# Substitutions in a minibinder against a Flavicella tetratricopeptide repeat protein

The starting design was a 67-residue minibinder that laid a long loop and its second helix across the helices of a tetratricopeptide repeat protein from Flavicella.

Target sequence: MRVFQLIILCLCCFSMKAQQDSIVKQRLARNFVREGNELYASEKYADAAISYKKASVQASTYFKSAYNLGSALFAQKNYKEAIPQFELAATNTKNKLEKSMAYHNVGNAHLQEKEYSKAIEAYKKSLRNNPSDDETRYNLAFAREKLKQQQEDDKKNNPPPPSDYAKRMKKQADKLIESYQFEKALNLLDTALEKDPTVANYKDFMKKIESVIEIDKK

Starting binder: MSRRAREAAERRRGALLALRLMANNTPITFSVYGPLDDDGRPLRPLRRSPEHRRQVRAVAAYERRRR

Backbone model:
Amino acid sequence: MRVFQLIILCLCCFSMKAQQDSIVKQRLARNFVREGNELYASEKYADAAISYKKASVQASTYFKSAYNLGSALFAQKNYKEAIPQFELAATNTKNKLEKSMAYHNVGNAHLQEKEYSKAIEAYKKSLRNNPSDDETRYNLAFAREKLKQQQEDDKKNNPPPPSDYAKRMKKQADKLIESYQFEKALNLLDTALEKDPTVANYKDFMKKIESVIEIDKK
Amino acid sequence: MSRRAREAAERRRGALLALRLMANNTPITFSVYGPLDDDGRPLRPLRRSPEHRRQVRAVAAYERRRR
């Protein structure tokens, strides 16, 4: 009886020490995340990534360490390396909002890598966890449109790349479309095409402007 | 409003959506959920104009209707 009671008490003491060590490691991990956040706010993204990785060493399942590391890698344009960190963050949490933010950023990283099918899959995972996120739905629509364009471009021989003049005219047309000046945008690009044949790279864009103008007239 | 007019308005919305997406404003205005502070809030909250928010809502509504 007394030997058995001492064994139980020793086991309780070992359990309490293990819990105290976990609490200390979690506090250290939060401190490293705060350091990383200060560096990230100063746009020192590589140094921020080092601090976030130190947080992961202390607490390997801490959502913010993997998530914020992914964000620092993303800010450095290291999209391929950011993806596994955001995916790890998504597995490290049961919180649906946190999962949705992580998968949203997986989608963004794939989008930057022009991996549009993978981006679409990631945005759908995000929306499964947060269906009301209109920002993610916007990015999903963009990825779908980019995938459609890529498949069409793969089937066609395209003209030479647009010149600097053609790119500038496209940017001006984009601003006109943002202010609903569709006829002005089309006229700008038609005039630019007369001067520079590389404006032909924007023919599909011009056809869509024509479609909006024609619908508005009816 | 007739059914034909409603269908034309829906086609116009779809064409407008494609133009906005193809305008290449999206990579700069993409929502990127940045690193989180202690409270789980972004260090740099997204600052979106009312026009950007309206554009996002319009695109999201169109996407919901696809399914």

In the loop, binder S31, Y33, L36 and D37 made backbone hydrogen bonds, while P35 rested against target Y40, N68 and S71. On the second helix, binder E63 and R64 formed salt bridges with target R144 and D134, respectively. All structures and binding effects were computed, not measured.

## M22→R/T26→L/L43→P

Predicted binding was reduced relative to the start. Binder positions 26 and 43 lost their packing against target F142 and N37, respectively, and the new arginine only grazed target Y138. Binder L19 gained contacts, apparently too little to compensate.

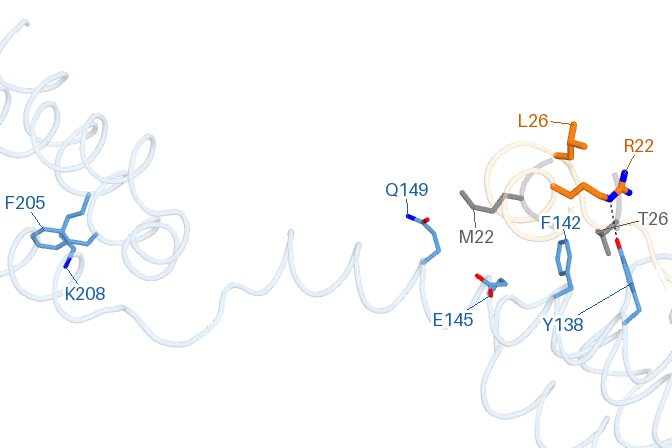
M22→R/T26→L near target Y138 and F142, with old side chains gray, new ones orange and target residues blue. Only one of the repeated predictions is pictured each time, with dashes for its possible hydrogen bonds; the text counts only contacts that most of the models share.

## A15→Y/L19→F/N25→H/A60→Y

This variant was expected to be a weaker binder than the start. Binder F19 reached target E145, but Y15 found no partner and H25 made only glancing contact. The tyrosine at 60 kept alanine's neighbours, target D134 and R137, while binder R64 lost its salt bridge, possibly through crowding.

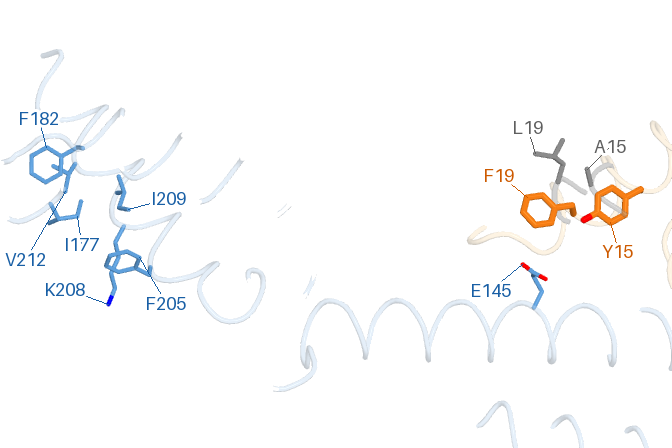
L19→F/A15→Y with target E145, F205 and K208.

## A18→L/M22→V/F30→W

Predicted binding improved, and the variant became the current lead. Two idle first-helix positions joined the interface: binder L18 and V22 both packed against target F142 and E145, and the leucine also met target A141. The ring at binder 30 moved from target L111, N139 and F142 to F74, N108 and Q112. Added hydrophobic burial plausibly helped, though no substitution was tested alone.

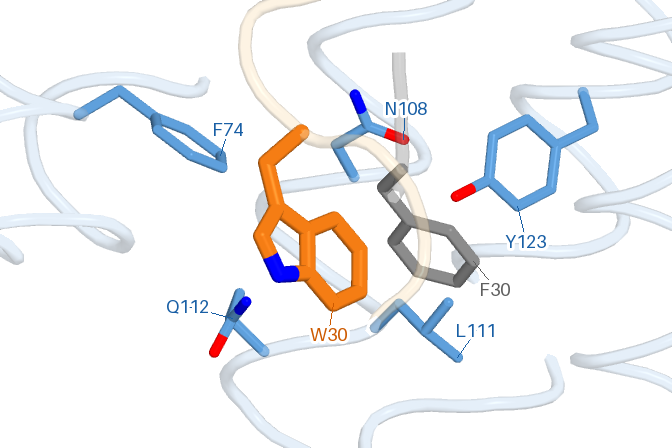
F30→W among target F74, N108 and Q112, with the old binder laid onto the new pose.

## W30→Q/D37→H/E63→V/R64→D

Against the current lead, predicted binding was reduced. Glutamine kept none of the tryptophan's packing, binder H37 lost the backbone hydrogen bond to target K64, and valine could not pair with target R144. Reversing the charge at binder 64 traded a salt bridge with target D134 for one with R137.

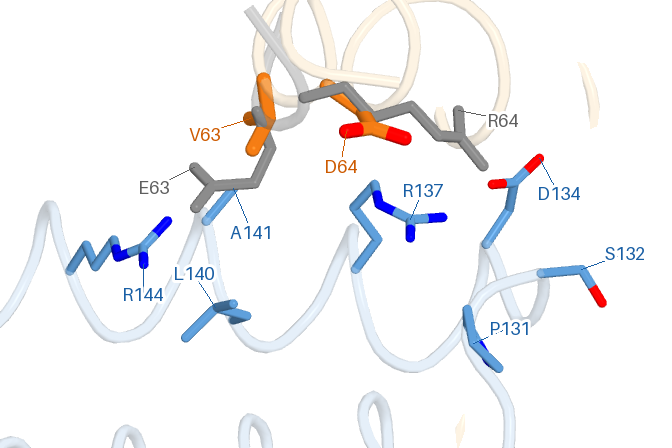
E63→V/R64→D beside target D134, R137 and R144.

## N25→T/P35→D

A much weaker binder was expected. Binder P35 had nestled against target Y40, N68 and S71, whereas aspartate paired with target R34. The pose shifted, and binder L18, V22 and Y33 lost contacts, suggesting that the rigid proline had helped position the binder. Position 25 gave up only faint contacts.

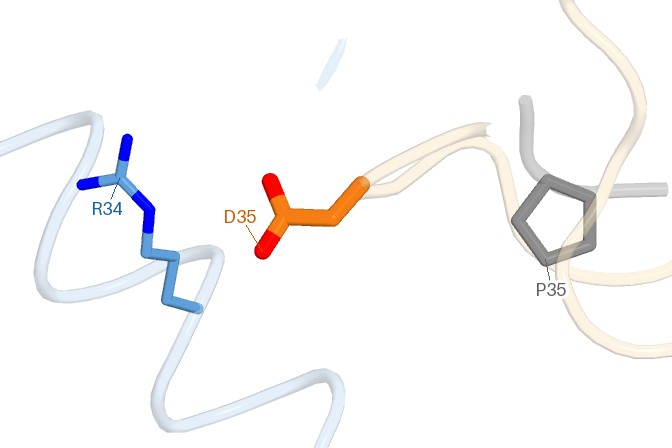
P35→D and target R34, with the old binder laid onto the new pose.

## Y33→N/A60→D

The pair reduced predicted binding. The short asparagine hydrogen-bonded to target S71 and N108 but lacked tyrosine's reach to target M101, H104 and D133. Binder D60 gained a salt bridge with target R137, while binder R64 lost its own with target D134.

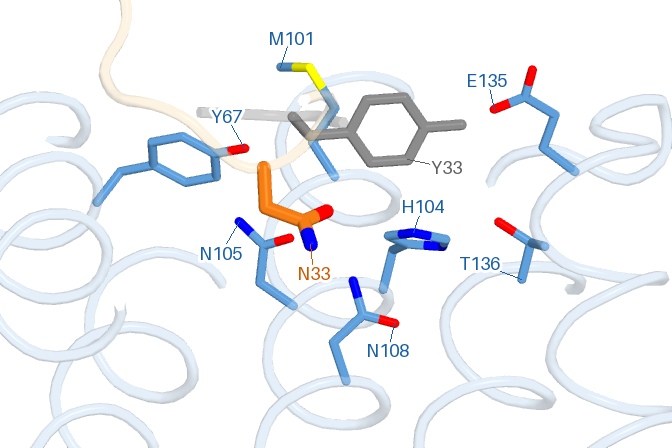
Y33→N among target M101, H104, N105 and N108.

## N25→Y/D37→H/D39→E

Binding was predicted to be weaker than the current lead's. Histidine at binder 37 again lost the backbone hydrogen bond to target K64, the likeliest cause. Binder Y25 made no lasting contact, and position 39 stayed marginal.

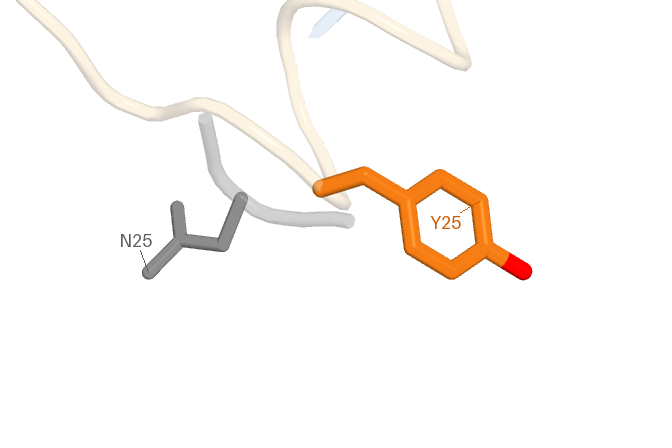
N25→Y, with the old binder laid onto the new pose and no target residue near enough to draw.

## I28→P/D39→K/E63→V

Predicted binding was reduced. Proline kept isoleucine's contacts and added target N139, while binder 39 still only brushed target K64. The clearer loss was at binder 63, where valine gave up the salt bridge with target R144 and packing against L140 and A141.

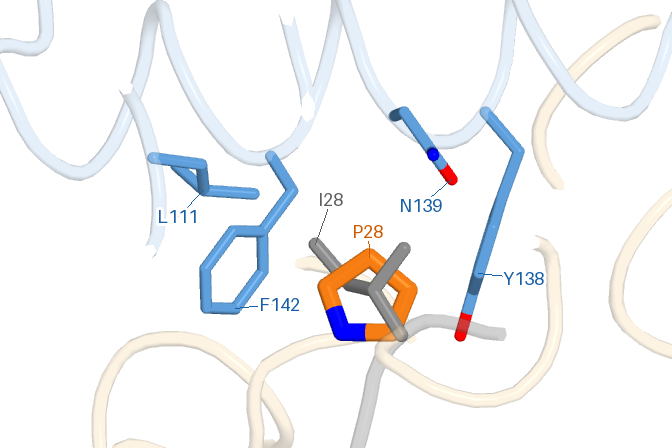
I28→P against target L111, Y138, N139 and F142.

## I28→Y/P35→F/L36→E/E63→W

This combination sharply reduced predicted binding. The variant could not be placed reliably, so no new contacts explain the result. The substitutions had removed binder P35, the leucine lying against target Y67 and M101, and the acidic partner of target R144.

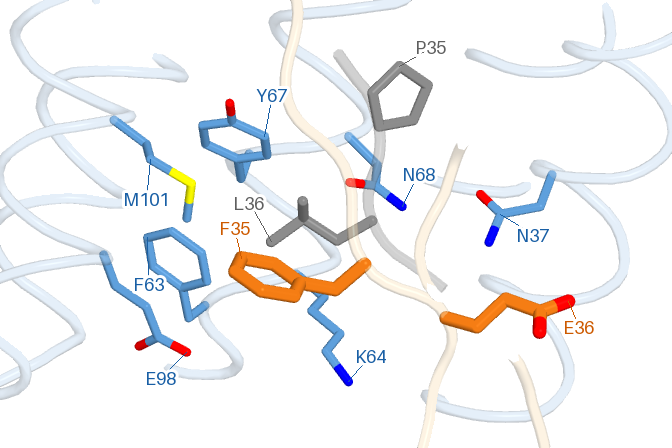
P35→F/L36→E near target N37, Y67, N68 and M101, with the variant laid onto the earlier design's pose.

## G34→P/R67→E

The variant was expected to be a stronger binder and became the current lead. Glycine had only skimmed the surface, whereas binder P34 made a backbone hydrogen bond to target Y67, perhaps by stiffening the loop in a suitable shape. The binder's terminal arginine had hovered by target R144; glutamate suited this basic patch and formed a salt bridge with target R137.

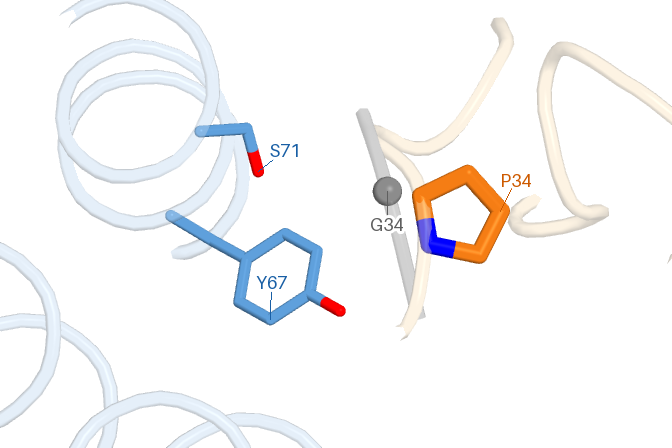
G34→P beside target Y67 and S71.

## T26→E/T29→E/Y33→K/L46→I

Predicted binding improved, and all four substitutions were carried into the current lead. Lysine preserved tyrosine's backbone hydrogen bonds and its packing against target M101 and H104. It also replaced a hydrogen bond to target D133 with salt bridges to D133 and E135, a plausible source of the gain. Binder E29 added a backbone hydrogen bond to target Y138, while binder E26 and I46 had no stable partners.

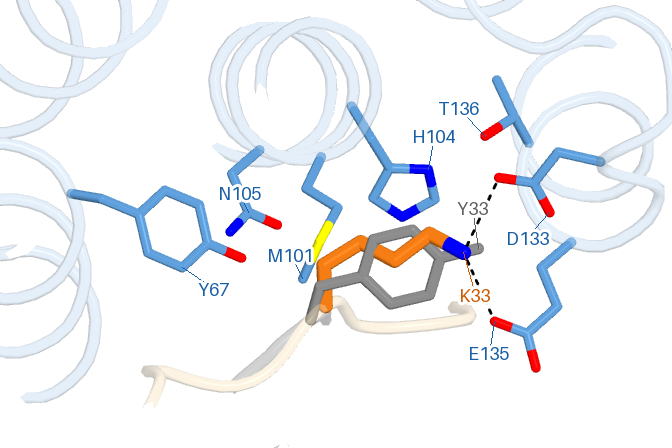
Y33→K among target M101, H104, D133 and E135.

## I28→Y/D37→Y/R64→N

Predicted binding fell far below the current lead's. Binder Y28 added packing against target Y138, but binder Y37 lost the backbone hydrogen bond to target K64. Neutral asparagine could not keep arginine's salt bridge with target D134.

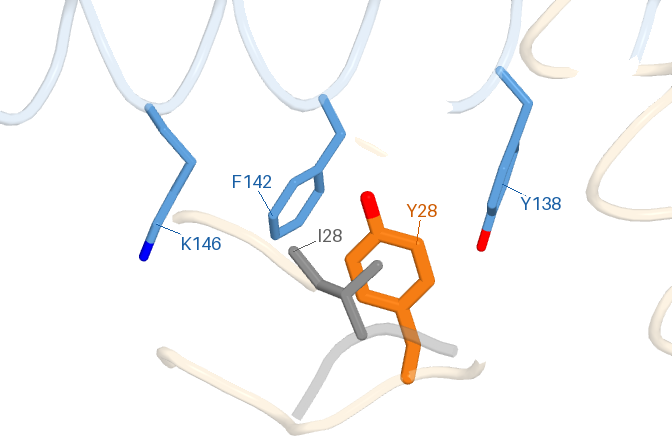
I28→Y near target Y138, F142 and K146.

## I28→S/S31→K/P35→W/D38→S

The result was expected to be a far weaker binder. Tryptophan made only loose contact where proline had fitted. Binder K31 lost backbone hydrogen bonds to target H104 and N139, and binder S38 kept a hydrogen bond to target R34 in place of a salt bridge. Binder S28 exchanged packing against target F142 for a hydrogen bond to N139.

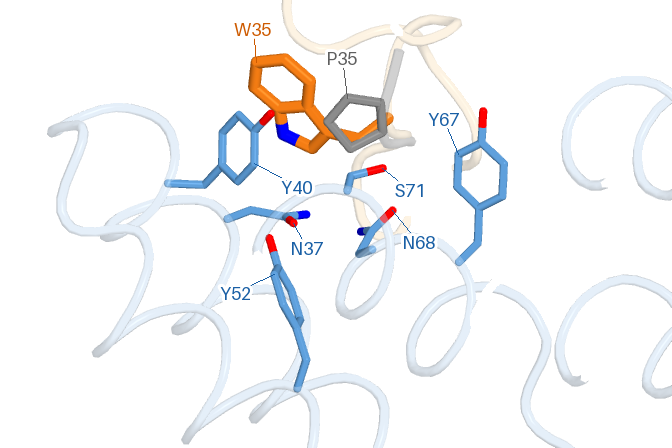
P35→W among target Y40, Y67, N68 and S71.

## L36→N/E63→Y

Predicted binding was greatly reduced. The polar asparagine lost leucine's packing against target Y67 and M101 and its backbone hydrogen bonds to target N37 and N68. Neighbouring binder P34 and D37 lost theirs too, as though the loop had lost an anchor. Tyrosine could not maintain the salt bridge with target R144.

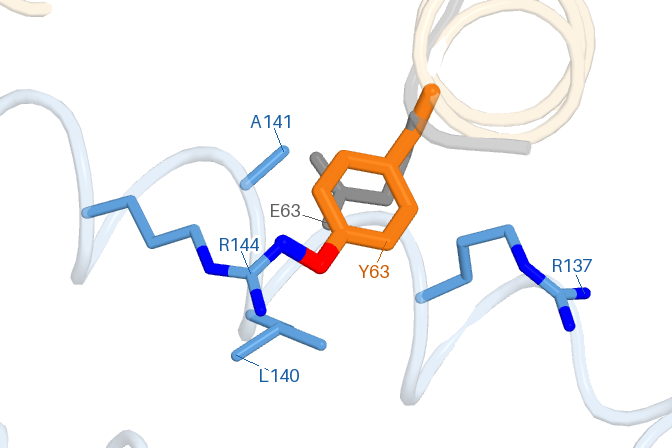
E63→Y beside target R137, A141 and R144.

## V32→Y/E63→W/R66→Q

A weaker binder was predicted. Tryptophan lay against target R137, A141 and R144 but offered no complementary charge, and glutamine dropped arginine's salt bridge with target E145. Binder 32 remained peripheral despite its larger side chain.

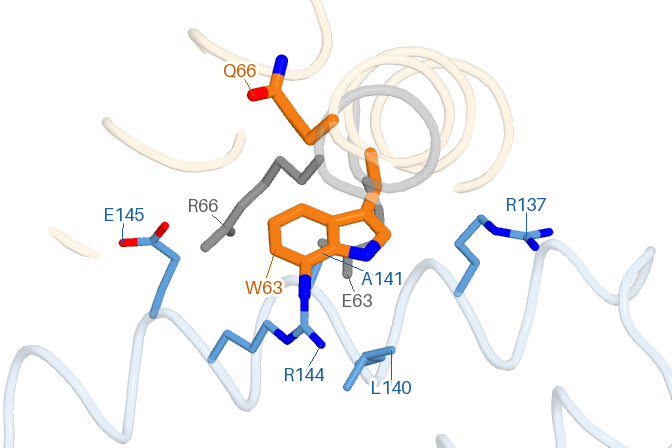
E63→W/R66→Q with target R137, R144 and E145.

## L18→N/V59→I/E63→G/E67→D

Together these reduced predicted binding severely. Binder 18 and 59 both lost contact with target F142, and glycine removed the packing and salt bridge at binder 63. Binder D67 paired with both target R137 and R144, evidently without making up the difference.

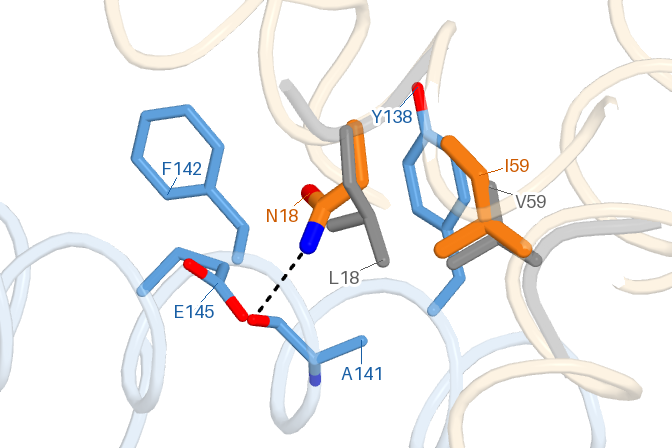
L18→N/V59→I near target Y138, A141, F142 and E145.

## W30→F/K33→Y/H52→F/E67→R

Predicted binding was reduced, and the current lead stood. Both phenylalanines kept their predecessors' partners: target L111, N139 and F142 for binder 30, and target Y138 for binder 52. The reversions at 33 and 67 removed salt bridges with target D133, E135 and R137, supporting a role for those charges without isolating either.

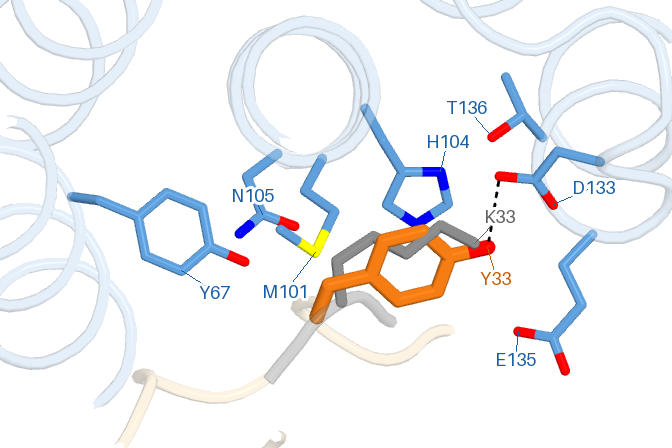
K33→Y among target M101, H104, D133 and E135.

## The final design and what the target wants

The best design combined A18→L/M22→V/F30→W, G34→P/R67→E and T26→E/T29→E/Y33→K/L46→I. Its interface was modelled with confidence, and predicted binding was greatly improved over the start.

Final binder: MSRRAREAAERRRGALLLLRLVANNEPIEWSVKPPLDDDGRPLRPIRRSPEHRRQVRAVAAYERRRE

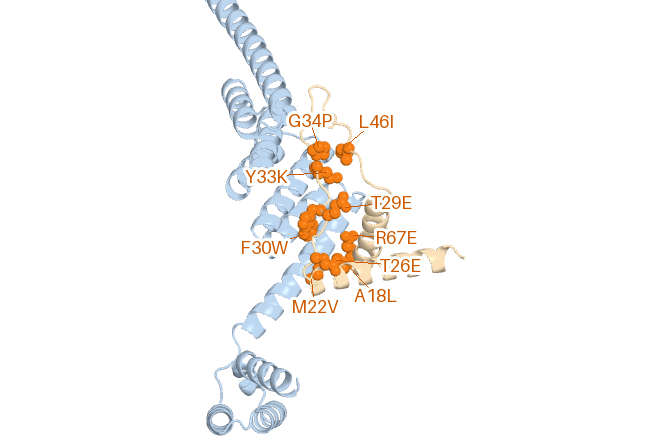
The final complex, with the target pale blue, the binder pale orange and side chains that differ from the start as orange spheres.

The predictions favored a binder loop held by backbone hydrogen bonds, with prolines at 34 and 35, leucine at 36 and aspartates at 37 and 38. At 33 they favored a long, positive side chain that crossed target M101 and H104 to reach D133 and E135. Hydrophobic residues at binder 18, 22, 28 and 59, with an aromatic at 30, covered target F142. Near the binder's C-terminus, matching charges were preferred: glutamates at 63 and 67 for target R144 and R137, and arginine at 64 for target D134.

The predictions argued most strongly against bulky or charged replacements for binder P35 and polar ones for L36. Every variant that replaced binder D37, E63 or R64 also fared worse, even when it gained other contacts. Because substitutions always came in groups, these preferences remain inferences about the individual positions.